The target is a SnoaL-like domain-containing protein from Sphingomonas.

Target sequence: MTDNYSLLRETADHIALSRLIDSYARAIDRCDLALLRSLYADDAIHDHGAMFCGGPDAFAAFIGNTMHALVSHHFMGNRLLDITGDQATGETYAINSHVIAPGTADARDYIAGGRYLDRFRRTDAGWRITHRTRVIDWSHERPHQPGSTAAGLAIGGKWPDDASYAFLGGTIRA

Starting nanobody binder (both chains numbered sequentially): QVQLVESGGGLVQAEGSLRLSCLVSGDYFNTWPVGWYRQAPGKQREFVARIYGDDSIMYADSVRGRFTISKDNSKKTLYLQMGSLQPEDTAVYYCRLIMFIRYWGQGTQVTVSS

Computed backbone of the complex, before any changes:
Amino acid sequence: MTDNYSLLRETADHIALSRLIDSYARAIDRCDLALLRSLYADDAIHDHGAMFCGGPDAFAAFIGNTMHALVSHHFMGNRLLDITGDQATGETYAINSHVIAPGTADARDYIAGGRYLDRFRRTDAGWRITHRTRVIDWSHERPHQPGSTAAGLAIGGKWPDDASYAFLGGTIRA
Amino acid sequence: QVQLVESGGGLVQAEGSLRLSCLVSGDYFNTWPVGWYRQAPGKQREFVARIYGDDSIMYADSVRGRFTISKDNSKKTLYLQMGSLQPEDTAVYYCRLIMFIRYWGQGTQVTVSS
Repeated sequence: MTDNYSLLRETADHIALSRLIDSYARAIDRCDLALLRSLYADDAIHDHGAMFCGGPDAFAAFIGNTMHALVSHHFMGNRLLDITGDQATGETYAINSHVIAPGTADARDYIAGGRYLDRFRRTDAGWRITHRTRVIDWSHERPHQPGSTAAGLAIGGKWPDDASYAFLGGTIRA
Repeated sequence: QVQLVESGGGLVQAEGSLRLSCLVSGDYFNTWPVGWYRQAPGKQREFVARIYGDDSIMYADSVRGRFTISKDNSKKTLYLQMGSLQPEDTAVYYCRLIMFIRYWGQGTQVTVSS
């Protein structure tokens, strides 16, 4: 029989880890570099192959230098988490959508499905990523054909201008 | 469209030198990684060298100390200075802009005779 403390701890850990995983999508897509940095332990490694591999300060700088000019939307999906004490591992399915050179005649869509393979550690400040590797299962690219945008809808933006910051009041935490 | 045009290949004697150039059209040259790959006859394309937007550089072990990668952001040109060339360096050399979409040039032939 599992005691109530074990069930509550396991439930809280799953919620915290899921929030960390979902916060990554927000941080990347909004180029919210302070949020992005906060998701990682100081000794963490982010591995994105030839595009980038290194520590979290360098990764945040890379994202700021490369992703601000793109439109992106990361959908973080189903995940399997294995939690043992103050350590965890995870596999998260994700679809990453990008518009490269948005607003130009040369704009292209790049869409990749794949997984994030993660290690996490519980710290005094909460759970943090200690290792993240991106694995690609499939990708598509095509010329961007602008779709109709319904008149009057807010258009997604980067930190700090995206509507979510005013709406949510800055309360999203890792 | 992003286009990459390599030049500077040719025939050279062992221990000789060559400098390859790659002109990259488009706006991403300054911020995304750019690099050189090569493909010898009957082999798979392999990494040679790459330079990142922050000017950090990575070399394949087989060329470290003999090849130097550099770039000129204002000219949108990537360079590969190849020294101490050996017959094993014979290959078609390709320029690549390392983004989500894989942009390659047509290649330039380097042939090293003994």

All structures and effects described here come from computation, not experiment.

## Mutant 1

What is the likely consequence of Pro33Leu for target engagement? Probably much weaker engagement. Pro33, in the binder's CDR1, only grazes target Met51 and Phe62, yet leucine leaves no reliable model of the complex. Proline's compact ring may fit a tight space or hold the loop in shape. The starting design remains the reference.

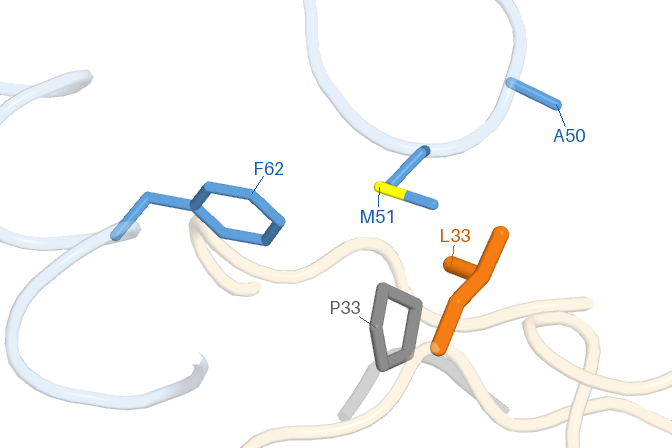
Pro33Leu beside target Ala50, Met51 and Phe62, with the old side chain gray, the new one orange and target residues blue. The close-ups each come from a single predicted structure, whose polar contacts are dashed; the description keeps to bonds found in a majority of the models.

## Mutant 2

Is the binder with Tyr52Leu predicted to be weaker or stronger? Neither. In CDR2, tyrosine's hydrogen bond to the target's Ala50 backbone gives way to leucine packing against target Phe52. Binder Arg50 switches from packing on Ala50 to hydrogen bonding with its backbone, perhaps compensating. The reference is unchanged.

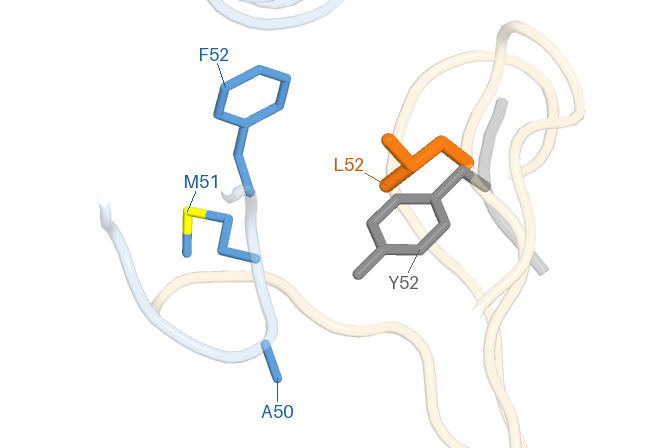
Tyr52Leu with target Ala50, Met51 and Phe52.

## Mutant 3

Is Met58Lys predicted to strengthen or weaken binding? To strengthen it. Neither side chain at this CDR2 position makes lasting contact with the target, so the contacts do not explain the gain. This mutant becomes the reference.

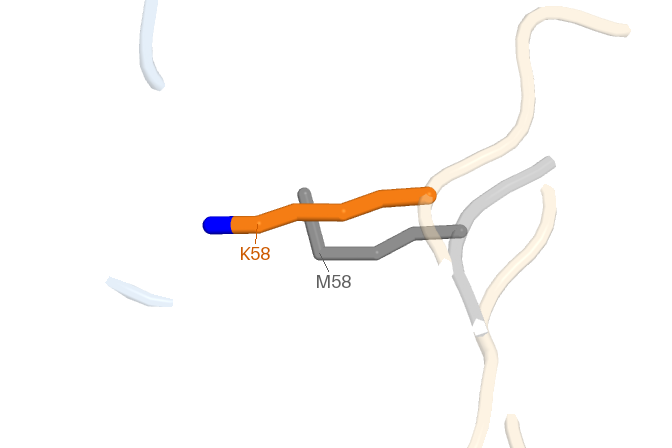
Met58Lys, with no target residue near enough to draw.

## Mutant 4

Does modelled binding rise after Thr31Ser/Tyr52Trp/Phe100Pro/Arg102Ser? Yes, it rises. Where threonine only brushed target Asn65 and Thr66, Ser31 hydrogen bonds to the Asn65 backbone. Trp52 trades the bond to target Ala50 for one to the Met51 backbone and packs against Phe62.

In CDR3, Pro100 retains phenylalanine's contacts with target Met51, Leu70, His98 and Tyr110, giving up Met67. Binder position 102 has no steady contact either way. No single substitution can be credited, and all four enter the reference.

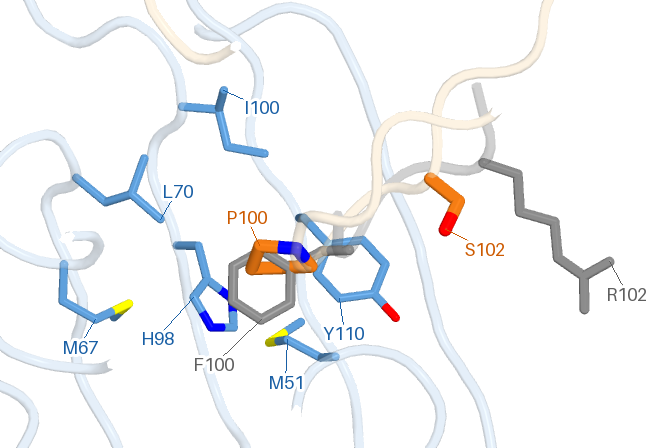
Phe100Pro and Arg102Ser with target Met51, Met67, Leu70, His98, Ile100 and Tyr110.

## Mutant 5

Is Ile101Pro a predicted upgrade? No, more of a sidegrade. The binder's isoleucine packs against target Ile100, Tyr110 and Glu141, while proline keeps only Tyr110. Binder Pro100 also loses target Leu70, but binder Tyr28 gains a hydrogen bond to the target's Ala69 backbone, possibly offsetting the losses. The reference keeps Ile101.

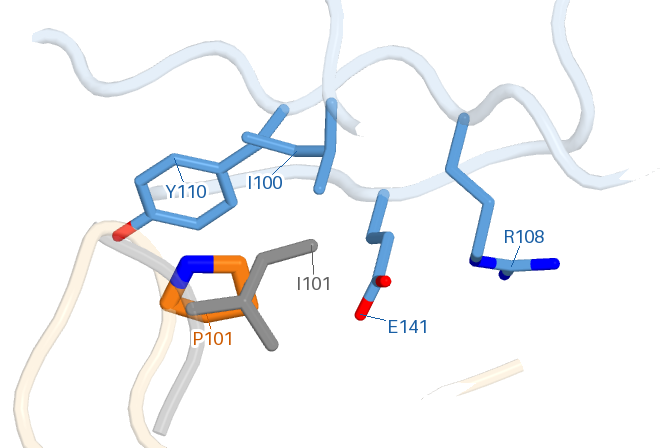
Ile101Pro with target Ile100, Arg108, Tyr110 and Glu141.

## Mutant 6

Before Trp52Tyr goes on the order sheet, is it expected to hurt binding? No, it is essentially neutral. Tyrosine restores the hydrogen bond to the target's Ala50 backbone, replacing tryptophan's Met51 bond and Phe62 packing. This suggests Trp52 was not the main source of mutant 4's gain, though it stays in the reference.

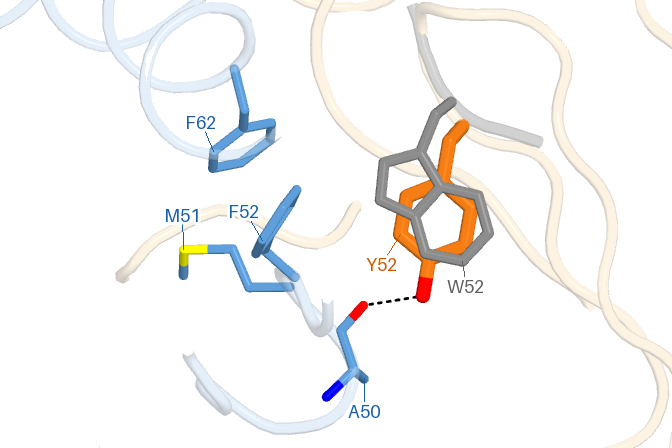
Trp52Tyr with target Ala50, Met51, Phe52 and Phe62.

## Mutant 7

What should Pro33Ile do to target engagement? Probably weaken it greatly. Binder Pro33 now packs against target Met51 and Phe62, and isoleucine, like leucine, yields no dependable bound structure. Hydrophobicity alone seems insufficient here, so proline stays.

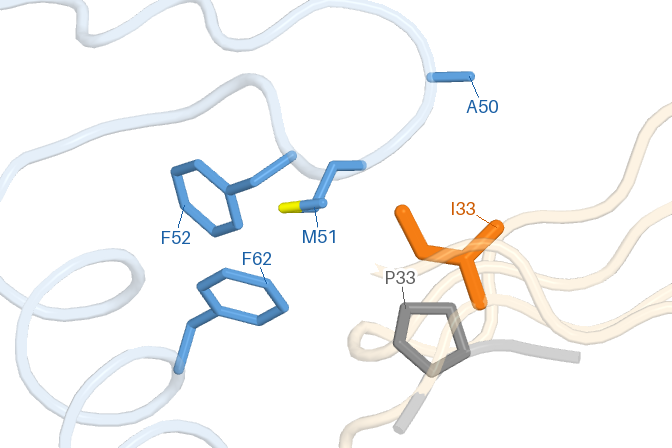
Pro33Ile with target Ala50, Met51, Phe52 and Phe62.

## Mutant 8

Weaker or stronger: the modelled binding with Tyr28Thr? Weaker. This CDR1 tyrosine lies against target Leu70, Ile100 and Ala101 and hydrogen bonds to the Ala101 backbone. Threonine keeps none of these contacts, presumably because it is too short. Tyr28 is retained.

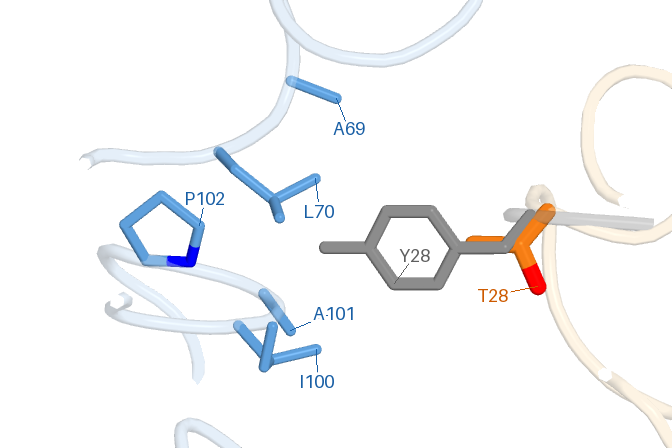
Tyr28Thr with target Ala69, Leu70, Ile100, Ala101 and Pro102.

## Mutant 9

Is Asn30Ser/Trp52Tyr/Gly53Ser/Asp54Phe predicted to strengthen or weaken binding? To weaken it. Binder positions 30, 53 and 54 previously had no steady contacts. Ser30 still has none, but Ser53 meets target Phe62, and Phe54 meets Ala61 and Phe62. Tyr52 packs against target Ala50, Met51 and Phe52 in place of tryptophan's Met51 bond and Phe62 contact.

Meanwhile, binder Tyr28 loses target Leu70 and Ile100, and binder Trp32 loses Met67. The added CDR2 packing may come at CDR1's expense. The reference stands.

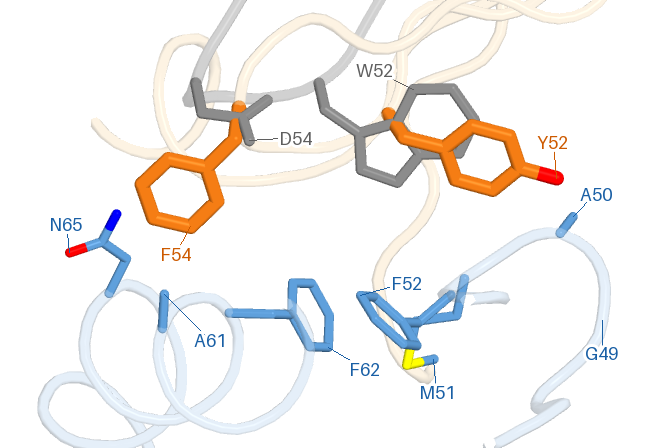
Trp52Tyr and Asp54Phe with target Ala50, Met51, Phe52, Ala61 and Phe62.

## Mutant 10

Does computed binding rise after Ser31Met? No, it falls. Methionine cannot replace serine's hydrogen bond to the target's Asn65 backbone and only skims Asn65 and Thr66, which is the likely cost. Binder Pro100 gains a backbone hydrogen bond to target Tyr110, while binder Gln1 stops packing against Asp106. Ser31 remains.

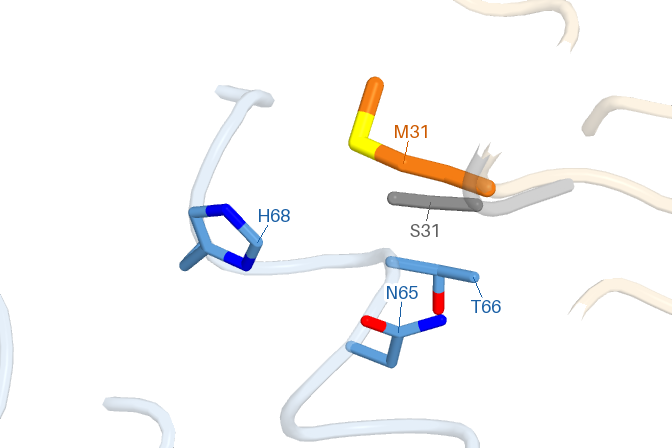
Ser31Met with target Asn65, Thr66 and His68.

## Mutant 11

Is Tyr28Leu/Ser31Thr/Trp32Phe/Ile101Pro an upgrade in the model? No, a large downgrade. Leu28 loses tyrosine's hydrogen bond and barely reaches target Ala69 and Ile100. Thr31 exchanges the Asn65 bond for packing on Thr66. Of tryptophan's target partners, Phe32 keeps Thr66 and Leu70 but loses Met51, Phe62 and Met67.

Binder Pro101 lacks isoleucine's contact with target Ile100, and binder Pro100 loses Leu70. Since Ile101Pro alone is neutral, suspicion falls on the CDR1 substitutions collectively. None of the four is kept.

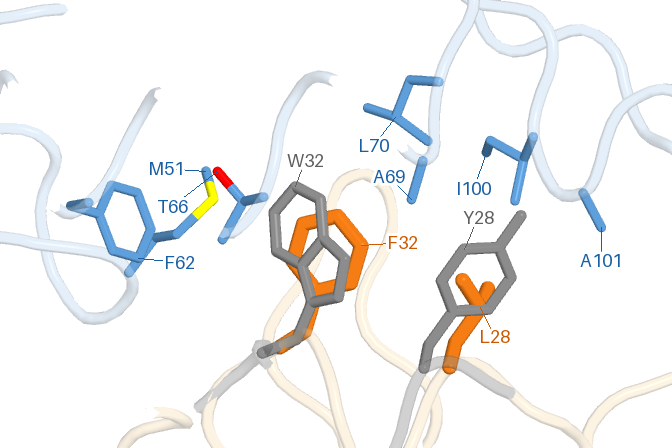
Trp32Phe and Tyr28Leu with target Met51, Phe62, Thr66, Ala69, Leu70, Ile100 and Ala101.

## Mutant 12

Before ordering Tyr28Leu/Trp32Phe/Pro100Phe/Ile101Pro, should we expect it to hurt binding? Yes, predicted binding suffers badly. All four original residues contact the target, and the mutant has no trustworthy pose to compare. It shares the smaller side chains at binder positions 28 and 32 with mutant 11, making them plausible but unproven causes. The reference holds.

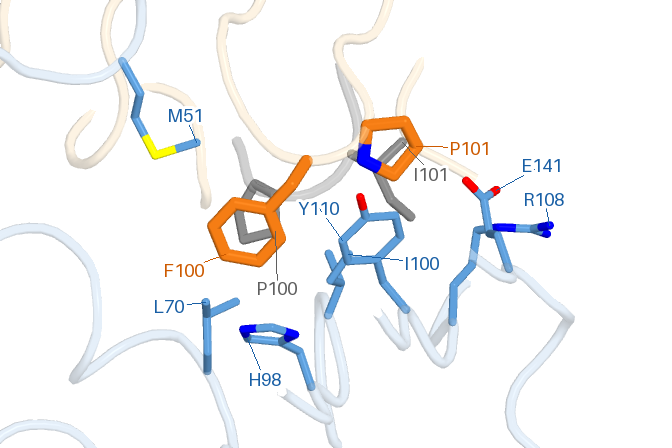
Pro100Phe and Ile101Pro with target Met51, Leu70, His98, Ile100, Tyr110 and Glu141.

## Mutant 13

What does Ile101Lys mean for target engagement? Probably stronger engagement. Like isoleucine, lysine packs against target Tyr110 and Glu141, and its positive tip adds a salt bridge to Glu141. That pairing appears to outweigh losing the contact with target Ile100 and binder Gln1's packing against Asp106. This mutant is the new reference.

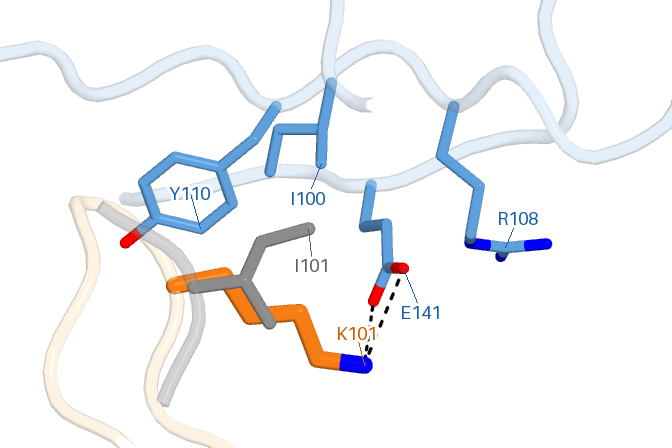
Ile101Lys with target Ile100, Arg108, Tyr110 and Glu141.

## Mutant 14

Is the binder with Tyr103Ala computed to be weaker or stronger? Much weaker, with no credible complex. Tyr103, in CDR3, makes only glancing contact with target Ile100, too little to explain the drop. Its ring may instead support the binder's own loop. Tyrosine stays.

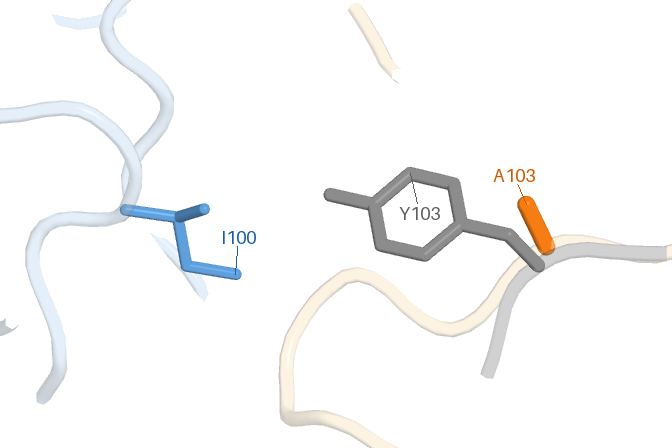
Tyr103Ala, laid onto the reference's pose, near target Ile100.

## Mutant 15

Is Trp32Asn predicted to strengthen or weaken binding? To weaken it sharply. Tryptophan spans target Met51, Phe62, Thr66, Met67 and Leu70, a mostly nonpolar patch. Small, polar asparagine just grazes Thr66, and binder Gln1's renewed packing against Asp106 evidently cannot compensate. The reference keeps Trp32.

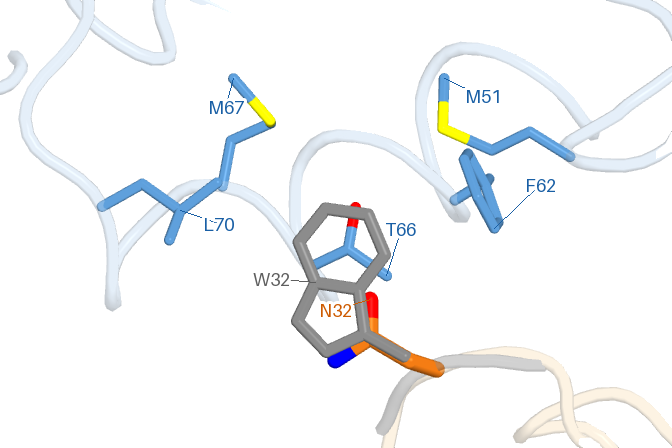
Trp32Asn with target Met51, Phe62, Thr66, Met67 and Leu70.

## Mutant 16

Does predicted binding rise after Ser31Ala/Arg50Lys/Pro100Trp/Lys101Arg? No, it falls steeply. Ala31 loses the bond to target Asn65, and Lys50 hydrogen bonds to the target's Ala50 backbone where arginine packed. Trp100 gives up target Met51 and His98, keeps Leu70 and Tyr110, and adds Ile100 and a backbone bond to Tyr110. Binder Tyr28 loses target Ala69.

Arg101 preserves the Glu141 salt bridge, so the other substitutions look more suspect, though none is isolated. The reference is unchanged.

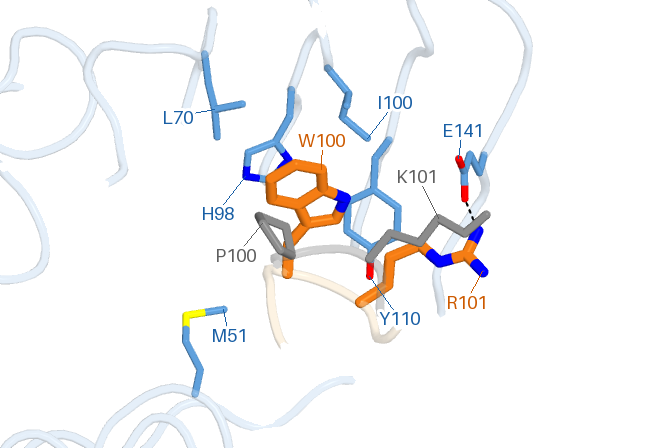
Pro100Trp and Lys101Arg with target Met51, Leu70, His98, Ile100, Tyr110 and Glu141.

## The overall best

Mutant 13, carrying Thr31Ser/Tyr52Trp/Met58Lys/Phe100Pro/Ile101Lys/Arg102Ser, has a confidently modelled interface and is predicted to bind far better than the starting design.

Final sequence: QVQLVESGGGLVQAEGSLRLSCLVSGDYFNSWPVGWYRQAPGKQREFVARIWGDDSIKYADSVRGRFTISKDNSKKTLYLQMGSLQPEDTAVYYCRLIMPKSYWGQGTQVTVSS

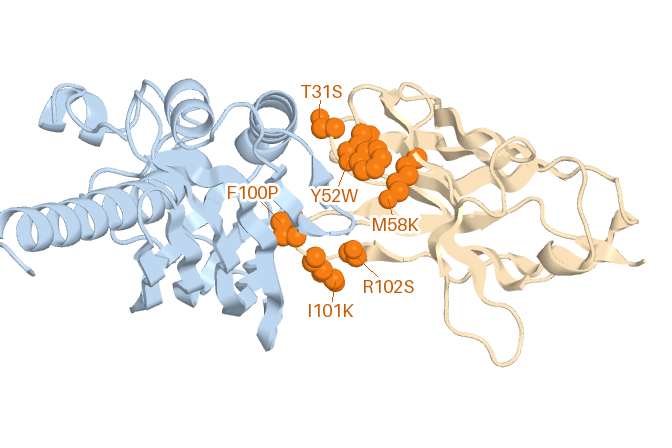
The whole final complex, with the target pale blue, the binder pale orange and side chains differing from the start as orange spheres.

## What does this target want from a binder?

The predictions favor broad aromatic coverage from CDR1: Trp32 across the target patch around Met51, Phe62 and Leu70, and Tyr28 reaching target Ile100 and the Ala101 backbone. They also favor a small hydrogen bond donor, Ser31, facing the target's Asn65 backbone, and proline at binder position 33.

In CDR3, Pro100 suffices to cover target Met51, Leu70, His98 and Tyr110, while Lys101 supplies a positive charge for target Glu141. Binder position 52 accepts tyrosine, leucine or tryptophan, and Lys58 helps for reasons the contacts leave open.

The predictions argue against shrinking binder Tyr28 or Trp32, losing Ser31's hydrogen bond, or adding CDR2 contacts while CDR1 loses its own. They also warn against treating lightly contacting residues as expendable, as Pro33 and Tyr103 show.